A site that mixes acidic, basic and nonpolar side chains poses an awkward chemical problem: a binder must cover the nonpolar surface while finding partners for the charges it takes out of water. Acylphosphatase, the target here, presents such a site across a helix, a loop and neighboring strands.

Target sequence: MKKRLEAKVYGRVQVVMFRDFTQRNARKLGLTGFARNETDGTVWVVAEGEEEKLKLLLAKLNRGPMFARVEEVEIEWKEPSGKFRDFAIEYAN

Starting antibody Fv: VH: QVQLVQSGAEVKKPGASVKVSCKASGYTFLRYSMHWVRQAPGQGLEWMGYIRPRYGREKYNEKFKGKATMTSDTSASTAYMELSSLRSDDTAVYYCARKYGKGQNPLIYWGQGTTVTVSS VL: DIVMTQSPSTLSASVGDRVTITCKASQSIVFLLAWYQQKPGKAPKLLISDASILQSGVPSRFSGSGSGTEFTLTISSLQPDDFATYFCQQGLFNPRTFGQGTKLEIK

The predicted pose of the binder on its target:
Amino acid sequence: MKKRLEAKVYGRVQVVMFRDFTQRNARKLGLTGFARNETDGTVWVVAEGEEEKLKLLLAKLNRGPMFARVEEVEIEWKEPSGKFRDFAIEYAN
Amino acid sequence: QVQLVQSGAEVKKPGASVKVSCKASGYTFLRYSMHWVRQAPGQGLEWMGYIRPRYGREKYNEKFKGKATMTSDTSASTAYMELSSLRSDDTAVYYCARKYGKGQNPLIYWGQGTTVTVSS
Amino acid sequence: DIVMTQSPSTLSASVGDRVTITCKASQSIVFLLAWYQQKPGKAPKLLISDASILQSGVPSRFSGSGSGTEFTLTISSLQPDDFATYFCQQGLFNPRTFGQGTKLEIK
Repeated sequence: MKKRLEAKVYGRVQVVMFRDFTQRNARKLGLTGFARNETDGTVWVVAEGEEEKLKLLLAKLNRGPMFARVEEVEIEWKEPSGKFRDFAIEYAN
Repeated sequence: QVQLVQSGAEVKKPGASVKVSCKASGYTFLRYSMHWVRQAPGQGLEWMGYIRPRYGREKYNEKFKGKATMTSDTSASTAYMELSSLRSDDTAVYYCARKYGKGQNPLIYWGQGTTVTVSS
Repeated sequence: DIVMTQSPSTLSASVGDRVTITCKASQSIVFLLAWYQQKPGKAPKLLISDASILQSGVPSRFSGSGSGTEFTLTISSLQPDDFATYFCQQGLFNPRTFGQGTKLEIK
């Protein structure tokens, strides 16, 4: 069953390769979407794909890469848009 | 060293409210969520939610929405949990707790607990 | 909510015994499972995070394993200090939920 996971990742999660970590894991899991740094210091993650694969990604986000400190991950489950073809790193400007 | 010190035991009548405090020391208070967990007599543990002092945001277990209100005072490095409209089944020990910092870490630092007894 | 079911609810054992406590999740929580020890009148003490990562200061006789829906806590050789109640907790979904506990009693 395809689903959409939206996650807001709090902590020391910018400038620690978090978006790269997320992209690598999402691609390995066959998930599409994006990760973006937010102005409040969080990382926004949107992922679509198989529900079990999304759970695996969520587990990875809770751990984070080596130099990250993940405080909390706040999530919502939604219906997939179906509009993503890859998993991208998005930038503000 | 991280230390969480809670306010003392409370005895309340049904319909009253109570505010439990949790004073933190040994770390940067703004950097970490403060979680609250309850344990009714002879029962297991229930996660109530957390407050993130830096952002002024709370996340509640739906079971306790409307019952519990979590706040913090950054200048005092203190988290608070207020329980309203107390009933006898709110009788429990209430713990504050903090996660470790890295990865998915469950609750490692715990307050000593605050017993709230609700009786007529 | 994810239901965490522990077994057994009560376990009687002797010093030196090997004991195993199990925890089953109502759906996969991948590896985000913690184990706590609690003695009467005390706050819980974290033993194991992420199913198998032993916390600093916890004796090496404690170990954890499992993934997905089934997890175990093993104490390889019981010591007198190990008689307590043990709880598992899932950390993947909110609300975070605990198992009902396993009371480990001296035989």

Numbering is sequential along each chain. All structures and binding effects are computed rather than measured. Each candidate is made from the running best, initially the starting Fv, and compared with it.

The first candidate, light-chain V30L, is predicted to diminish binding. Valine rests against K55, L56 and A59 of the target helix. Leucine loses A59, and neighboring light-chain F31 and L32 also give up helix contacts, suggesting that the longer side chain unsettles CDR-L1. Valine stays.

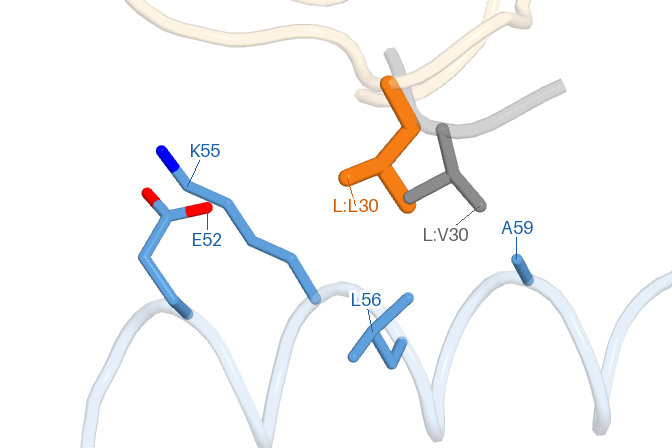
Light-chain V30L, with the old side chain in gray, the new one in orange and target E52, K55, L56 and A59 in blue. Here and below, any dashes link polar atoms that lie close in one sampled model; a bond that most other predictions lack is treated as absent in the text.

Light-chain D50I is predicted to diminish binding. This CDR-L2 aspartate forms a salt bridge with target R63, whereas isoleucine only grazes the arginine and cannot offset its charge. The lost pairing is the likely cost, and aspartate is retained.

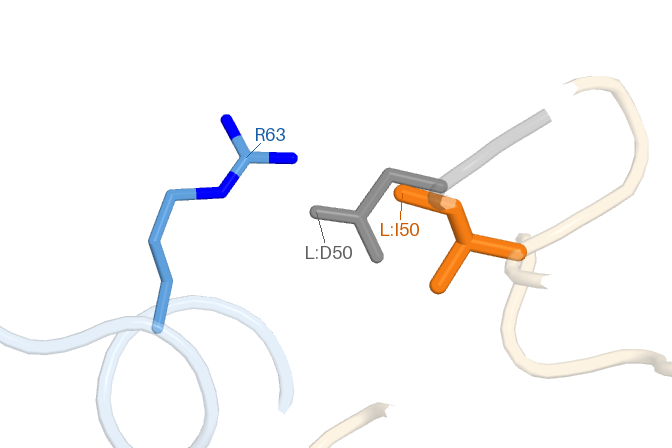
Light-chain D50I beside target R63.

For heavy-chain K102I, the prediction is diminished binding. The CDR-H3 lysine lies against target M66 and hydrogen-bonds to its backbone. Isoleucine has no side-chain donor and finds no lasting contact, while the bonds from heavy-chain H35 to target E72 and heavy-chain K99 to the target E71 backbone also disappear. The mutation is dropped.

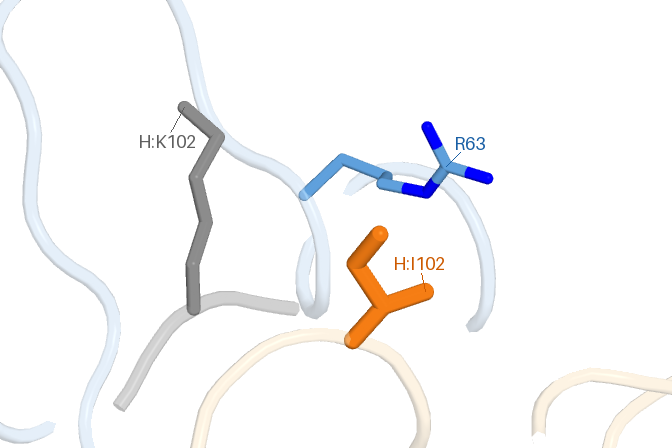
Heavy-chain K102I near target R63, with the old binder laid onto the new pose.

Heavy-chain Y32R leaves predicted binding about the same. The CDR-H1 tyrosine skims target R69 and E71, and arginine gains a salt bridge with E71. The cost of shedding water, or of approaching R69, may cancel that gain. The running best is unchanged.

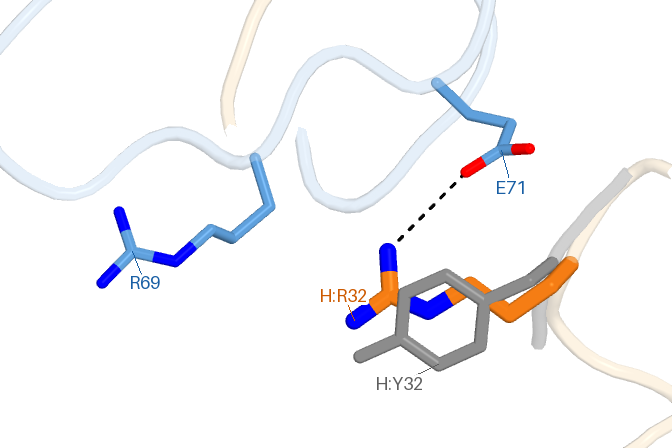
Heavy-chain Y32R with target R69 and E71.

Combining heavy-chain S33K, Y50S and K102A with light-chain G91Q is predicted to diminish binding. The new lysine pairs with target E72, but the pose shifts and heavy-chain H35 and K99 lose their bonds to that glutamate. Serine forfeits the tyrosine's contacts with target E72 and E74, alanine loses target M66, and glutamine finds no steady partner. No single mutation can be blamed, and none is kept.

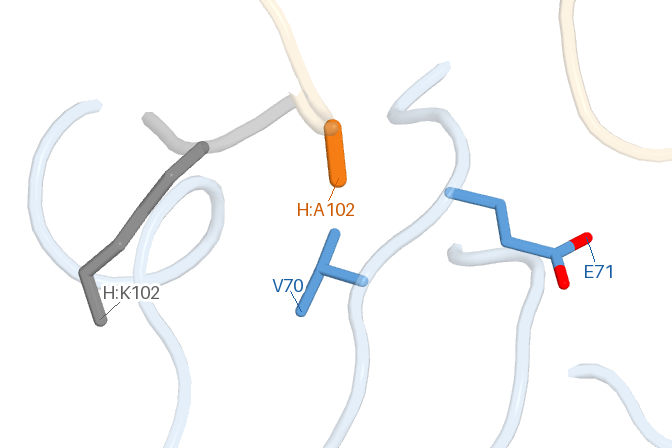
Heavy-chain K102A near target V70 and E71, with the old binder laid onto the new pose.

Light-chain L92D is predicted to diminish binding. The CDR-L3 leucine covers target L58 and A59, and aspartate exchanges this for a hydrogen bond to target N62. Although light-chain S28 gains hydrogen bonds, these apparently do not repay the loss of nonpolar contact. Leucine stays.

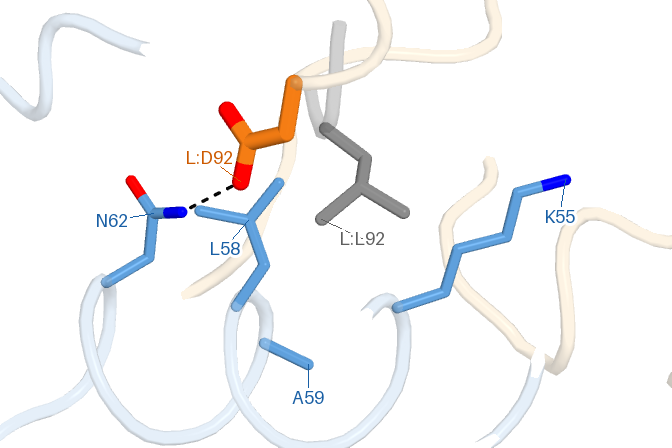
Light-chain L92D with target K55, L58, A59 and N62.

A candidate carrying heavy-chain S33I and H35I with light-chain F31L and L92Q is predicted to diminish binding. Neither isoleucine can reproduce the hydrogen bonds to target E72, and leucine only brushes target R63 where phenylalanine lay against A59 and R63. Glutamine preserves contact with target L58 and A59 and bonds to the helix backbone. The losses plausibly outweigh this, though the effects cannot be separated, and the set is discarded.

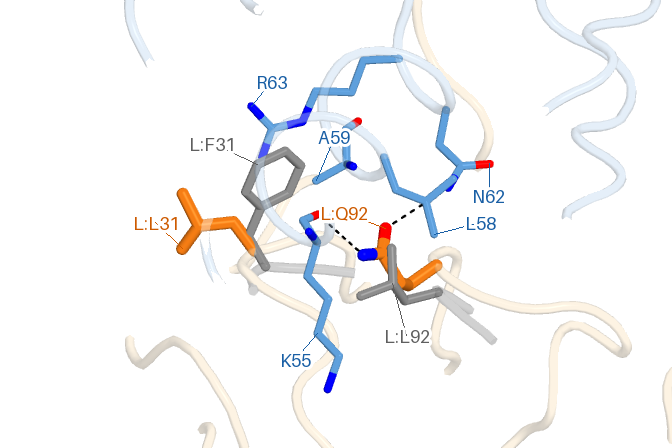
Light-chain L92Q and F31L with target K55, L58, A59, N62 and R63.

Heavy-chain R31S together with light-chain Q27R, V30I and L32D is predicted to diminish binding sharply. The original light-chain residues meet the target helix at K55, L56, A59 and N62. The candidate cannot be placed reliably on the target, so no new contacts are available to explain the result. None of the mutations is kept.

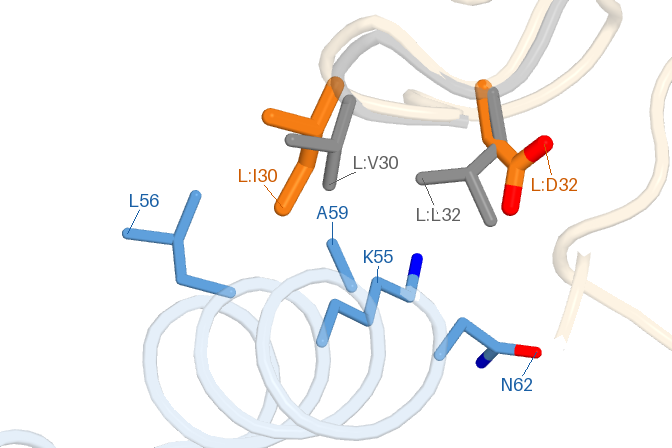
Light-chain V30I and L32D near target K55, L56, A59 and N62, with the candidate laid onto the earlier design's pose.

Light-chain Q27W is predicted to diminish binding greatly. Glutamine hydrogen-bonds to target K55, while the bulky tryptophan makes only glancing contact with E51 and K55. Across the interface, heavy-chain S33 loses its hold on target E72, so the disturbance may spread well beyond CDR-L1. Glutamine is retained.

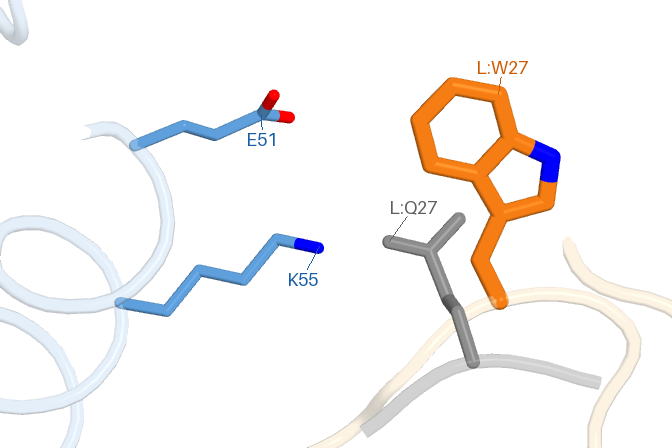
Light-chain Q27W beside target E51 and K55.

Heavy-chain R31D is predicted to boost binding. Arginine lies at the fringe of target E71, and aspartate at the fringe of both R69 and E71, so direct contacts explain little. Reversing the charge may make the approach to R69 more favorable. This candidate becomes the running best.

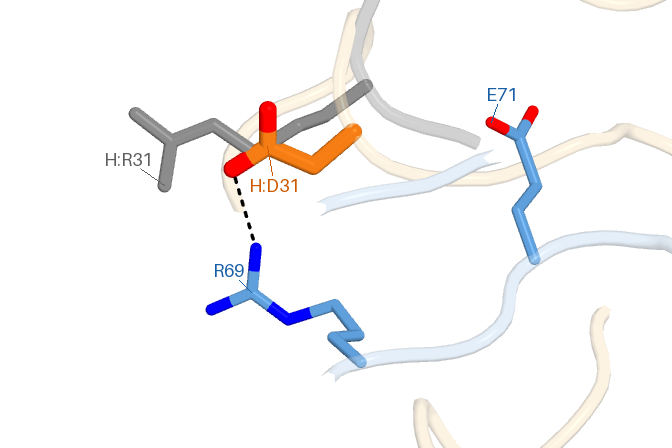
Heavy-chain R31D with target R69 and E71.

With light-chain L32E, the prediction is a boost in binding. Leucine contacts target A59 and N62. Glutamate maintains the A59 contact and adds a salt bridge with target R63, probably because its methylene groups can lie along the helix while its carboxylate reaches the charge. Light-chain S28 also gains hydrogen bonds to target E52 and K55, and heavy-chain D31 settles against target R69. The mutation is carried forward.

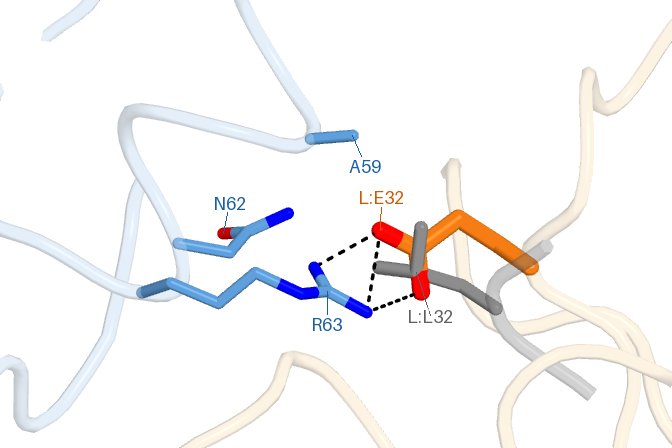
Light-chain L32E with target A59, N62 and R63.

Light-chain F31D is predicted to diminish binding. The ring lies against target A59 and R63, and aspartate replaces that coverage with a salt bridge to R63. Since light-chain E32 and D50 already pair with this arginine, another acid probably offers less than the ring does. Phenylalanine stays.

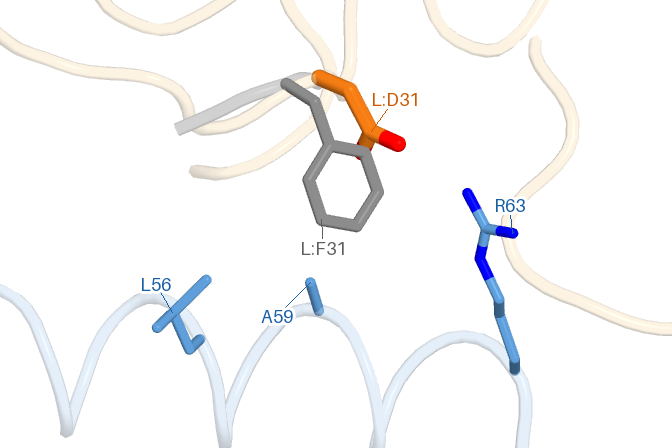
Light-chain F31D with target L56, A59 and R63.

Together, heavy-chain D31G, H35Y, Y50L and P53S are predicted to diminish binding. The aspartate by now forms a salt bridge with target R69, to which glycine offers only a backbone hydrogen bond. The new tyrosine and leucine lose the bonds to target E72 and E74, respectively, and serine has no stable contact. Heavy-chain S33 and K99 also release E72. These combined polar losses may explain the outcome, and the set is dropped.

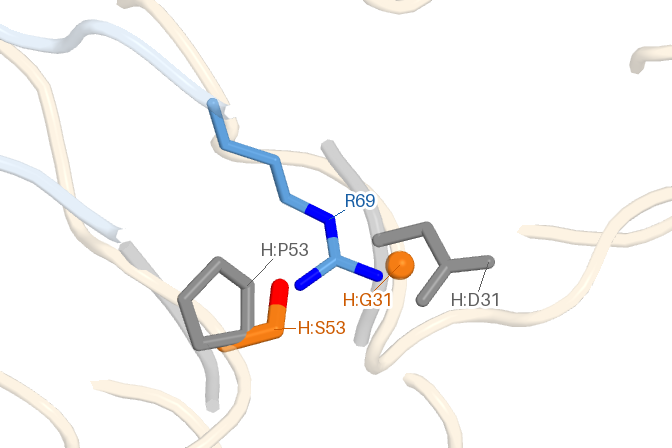
Heavy-chain D31G and P53S near target R69, with the old binder laid onto the new pose.

Heavy-chain K102W is predicted to diminish binding severely. Tryptophan gives up the lysine's bond to the target M66 backbone and leans on target R69, while heavy-chain D31 loses its packing there. Target E72 exchanges heavy-chain S33 for new bonds with heavy-chain Y50 and K59. The large ring appears to disrupt the surrounding fit, and lysine is retained.

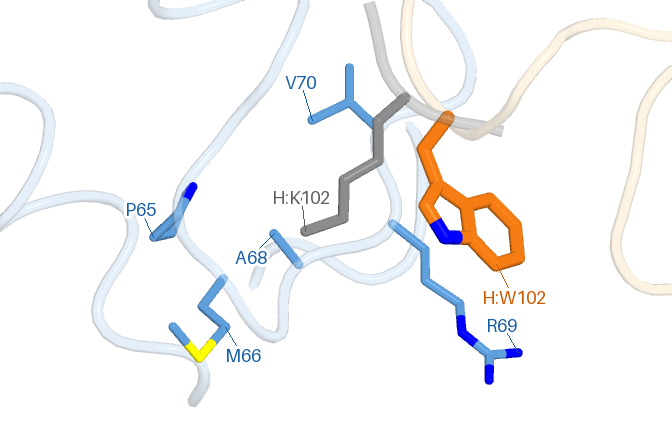
Heavy-chain K102W with target P65, M66, A68, R69 and V70.

The combination of heavy-chain L30T, Y100L, G103H and N105T is predicted to boost binding. Where glycine hardly reaches the target, histidine lies against R63 and M66 and hydrogen-bonds to their backbones. Heavy-chain T105 adds contact with target N62, which also gains a hydrogen bond from light-chain E32. Heavy-chain T30 only skims target E71, and heavy-chain L100 has no steady contact. The histidine and T105 are plausible contributors, but neither is tested alone. All four mutations enter the running best.

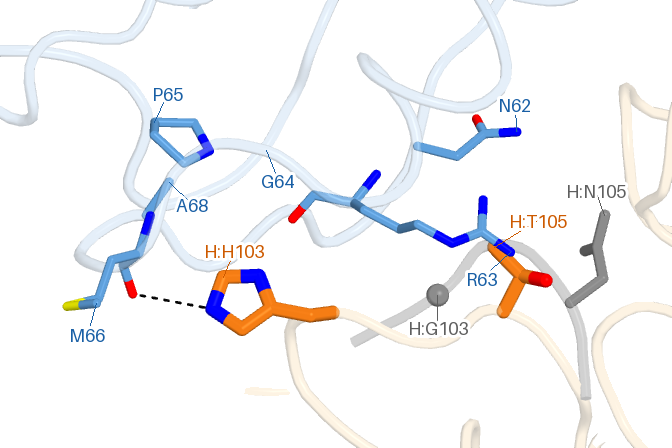
Heavy-chain G103H and N105T with target N62, R63, G64, P65, M66 and A68.

With heavy-chain K102P, predicted binding is essentially unchanged. In this background, lysine no longer bonds to target M66, and instead rests against target R69, close to the like charge of target R12. Proline preserves the R69 contact. Lysine may be more dispensable now that heavy-chain H103 engages M66, but with no gain the mutation is not adopted.

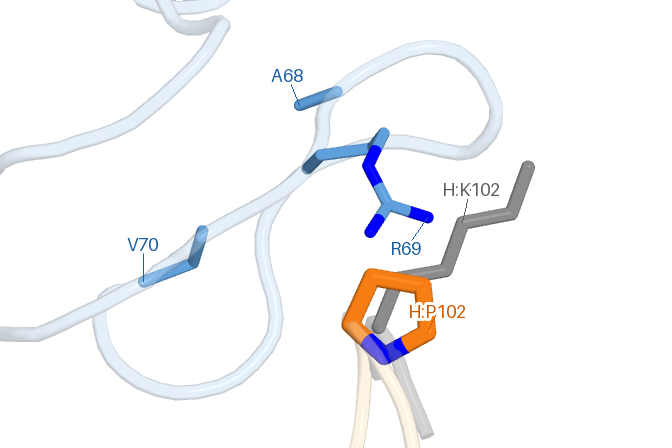
Heavy-chain K102P with target A68, R69 and V70.

The best design overall carries heavy-chain L30T, R31D, Y100L, G103H and N105T with light-chain L32E. Together they are predicted to boost binding greatly over the starting Fv, and the interface is modelled with confidence.

Final sequence: VH: QVQLVQSGAEVKKPGASVKVSCKASGYTFTDYSMHWVRQAPGQGLEWMGYIRPRYGREKYNEKFKGKATMTSDTSASTAYMELSSLRSDDTAVYYCARKLGKHQTPLIYWGQGTTVTVSS VL: DIVMTQSPSTLSASVGDRVTITCKASQSIVFELAWYQQKPGKAPKLLISDASILQSGVPSRFSGSGSGTEFTLTISSLQPDDFATYFCQQGLFNPRTFGQGTKLEIK

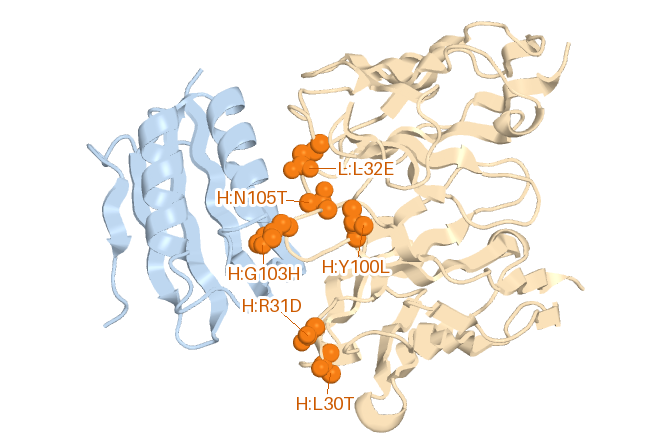
The whole final complex, with the target in pale blue, the binder in pale orange and side chains that differ from the start as orange spheres.

Along the target helix, the predictions favor nonpolar cover bordered by polar partners. Light-chain V30, F31 and L92 supply the cover around target L56, L58 and A59, light-chain Q27 and S28 hydrogen-bond to target K55, and acids at light-chain 32 and 50 pair with target R63. On the acidic strand, they favor hydrogen-bond donors at heavy-chain S33, H35 and Y50 for target E72 and E74, alongside the positive charge of light-chain R96. Around the connecting loop, they favor an acid at heavy-chain 31 near target R69 and, as part of a set, histidine at heavy-chain 103 and threonine at 105.

The predictions disfavor tryptophan at light-chain 27 or heavy-chain 102, leucine at light-chain 30, aspartate at light-chain 31 or 92, and combinations that strip target E72 of its hydrogen bonds. A new salt bridge is most promising when it preserves the packing already in place.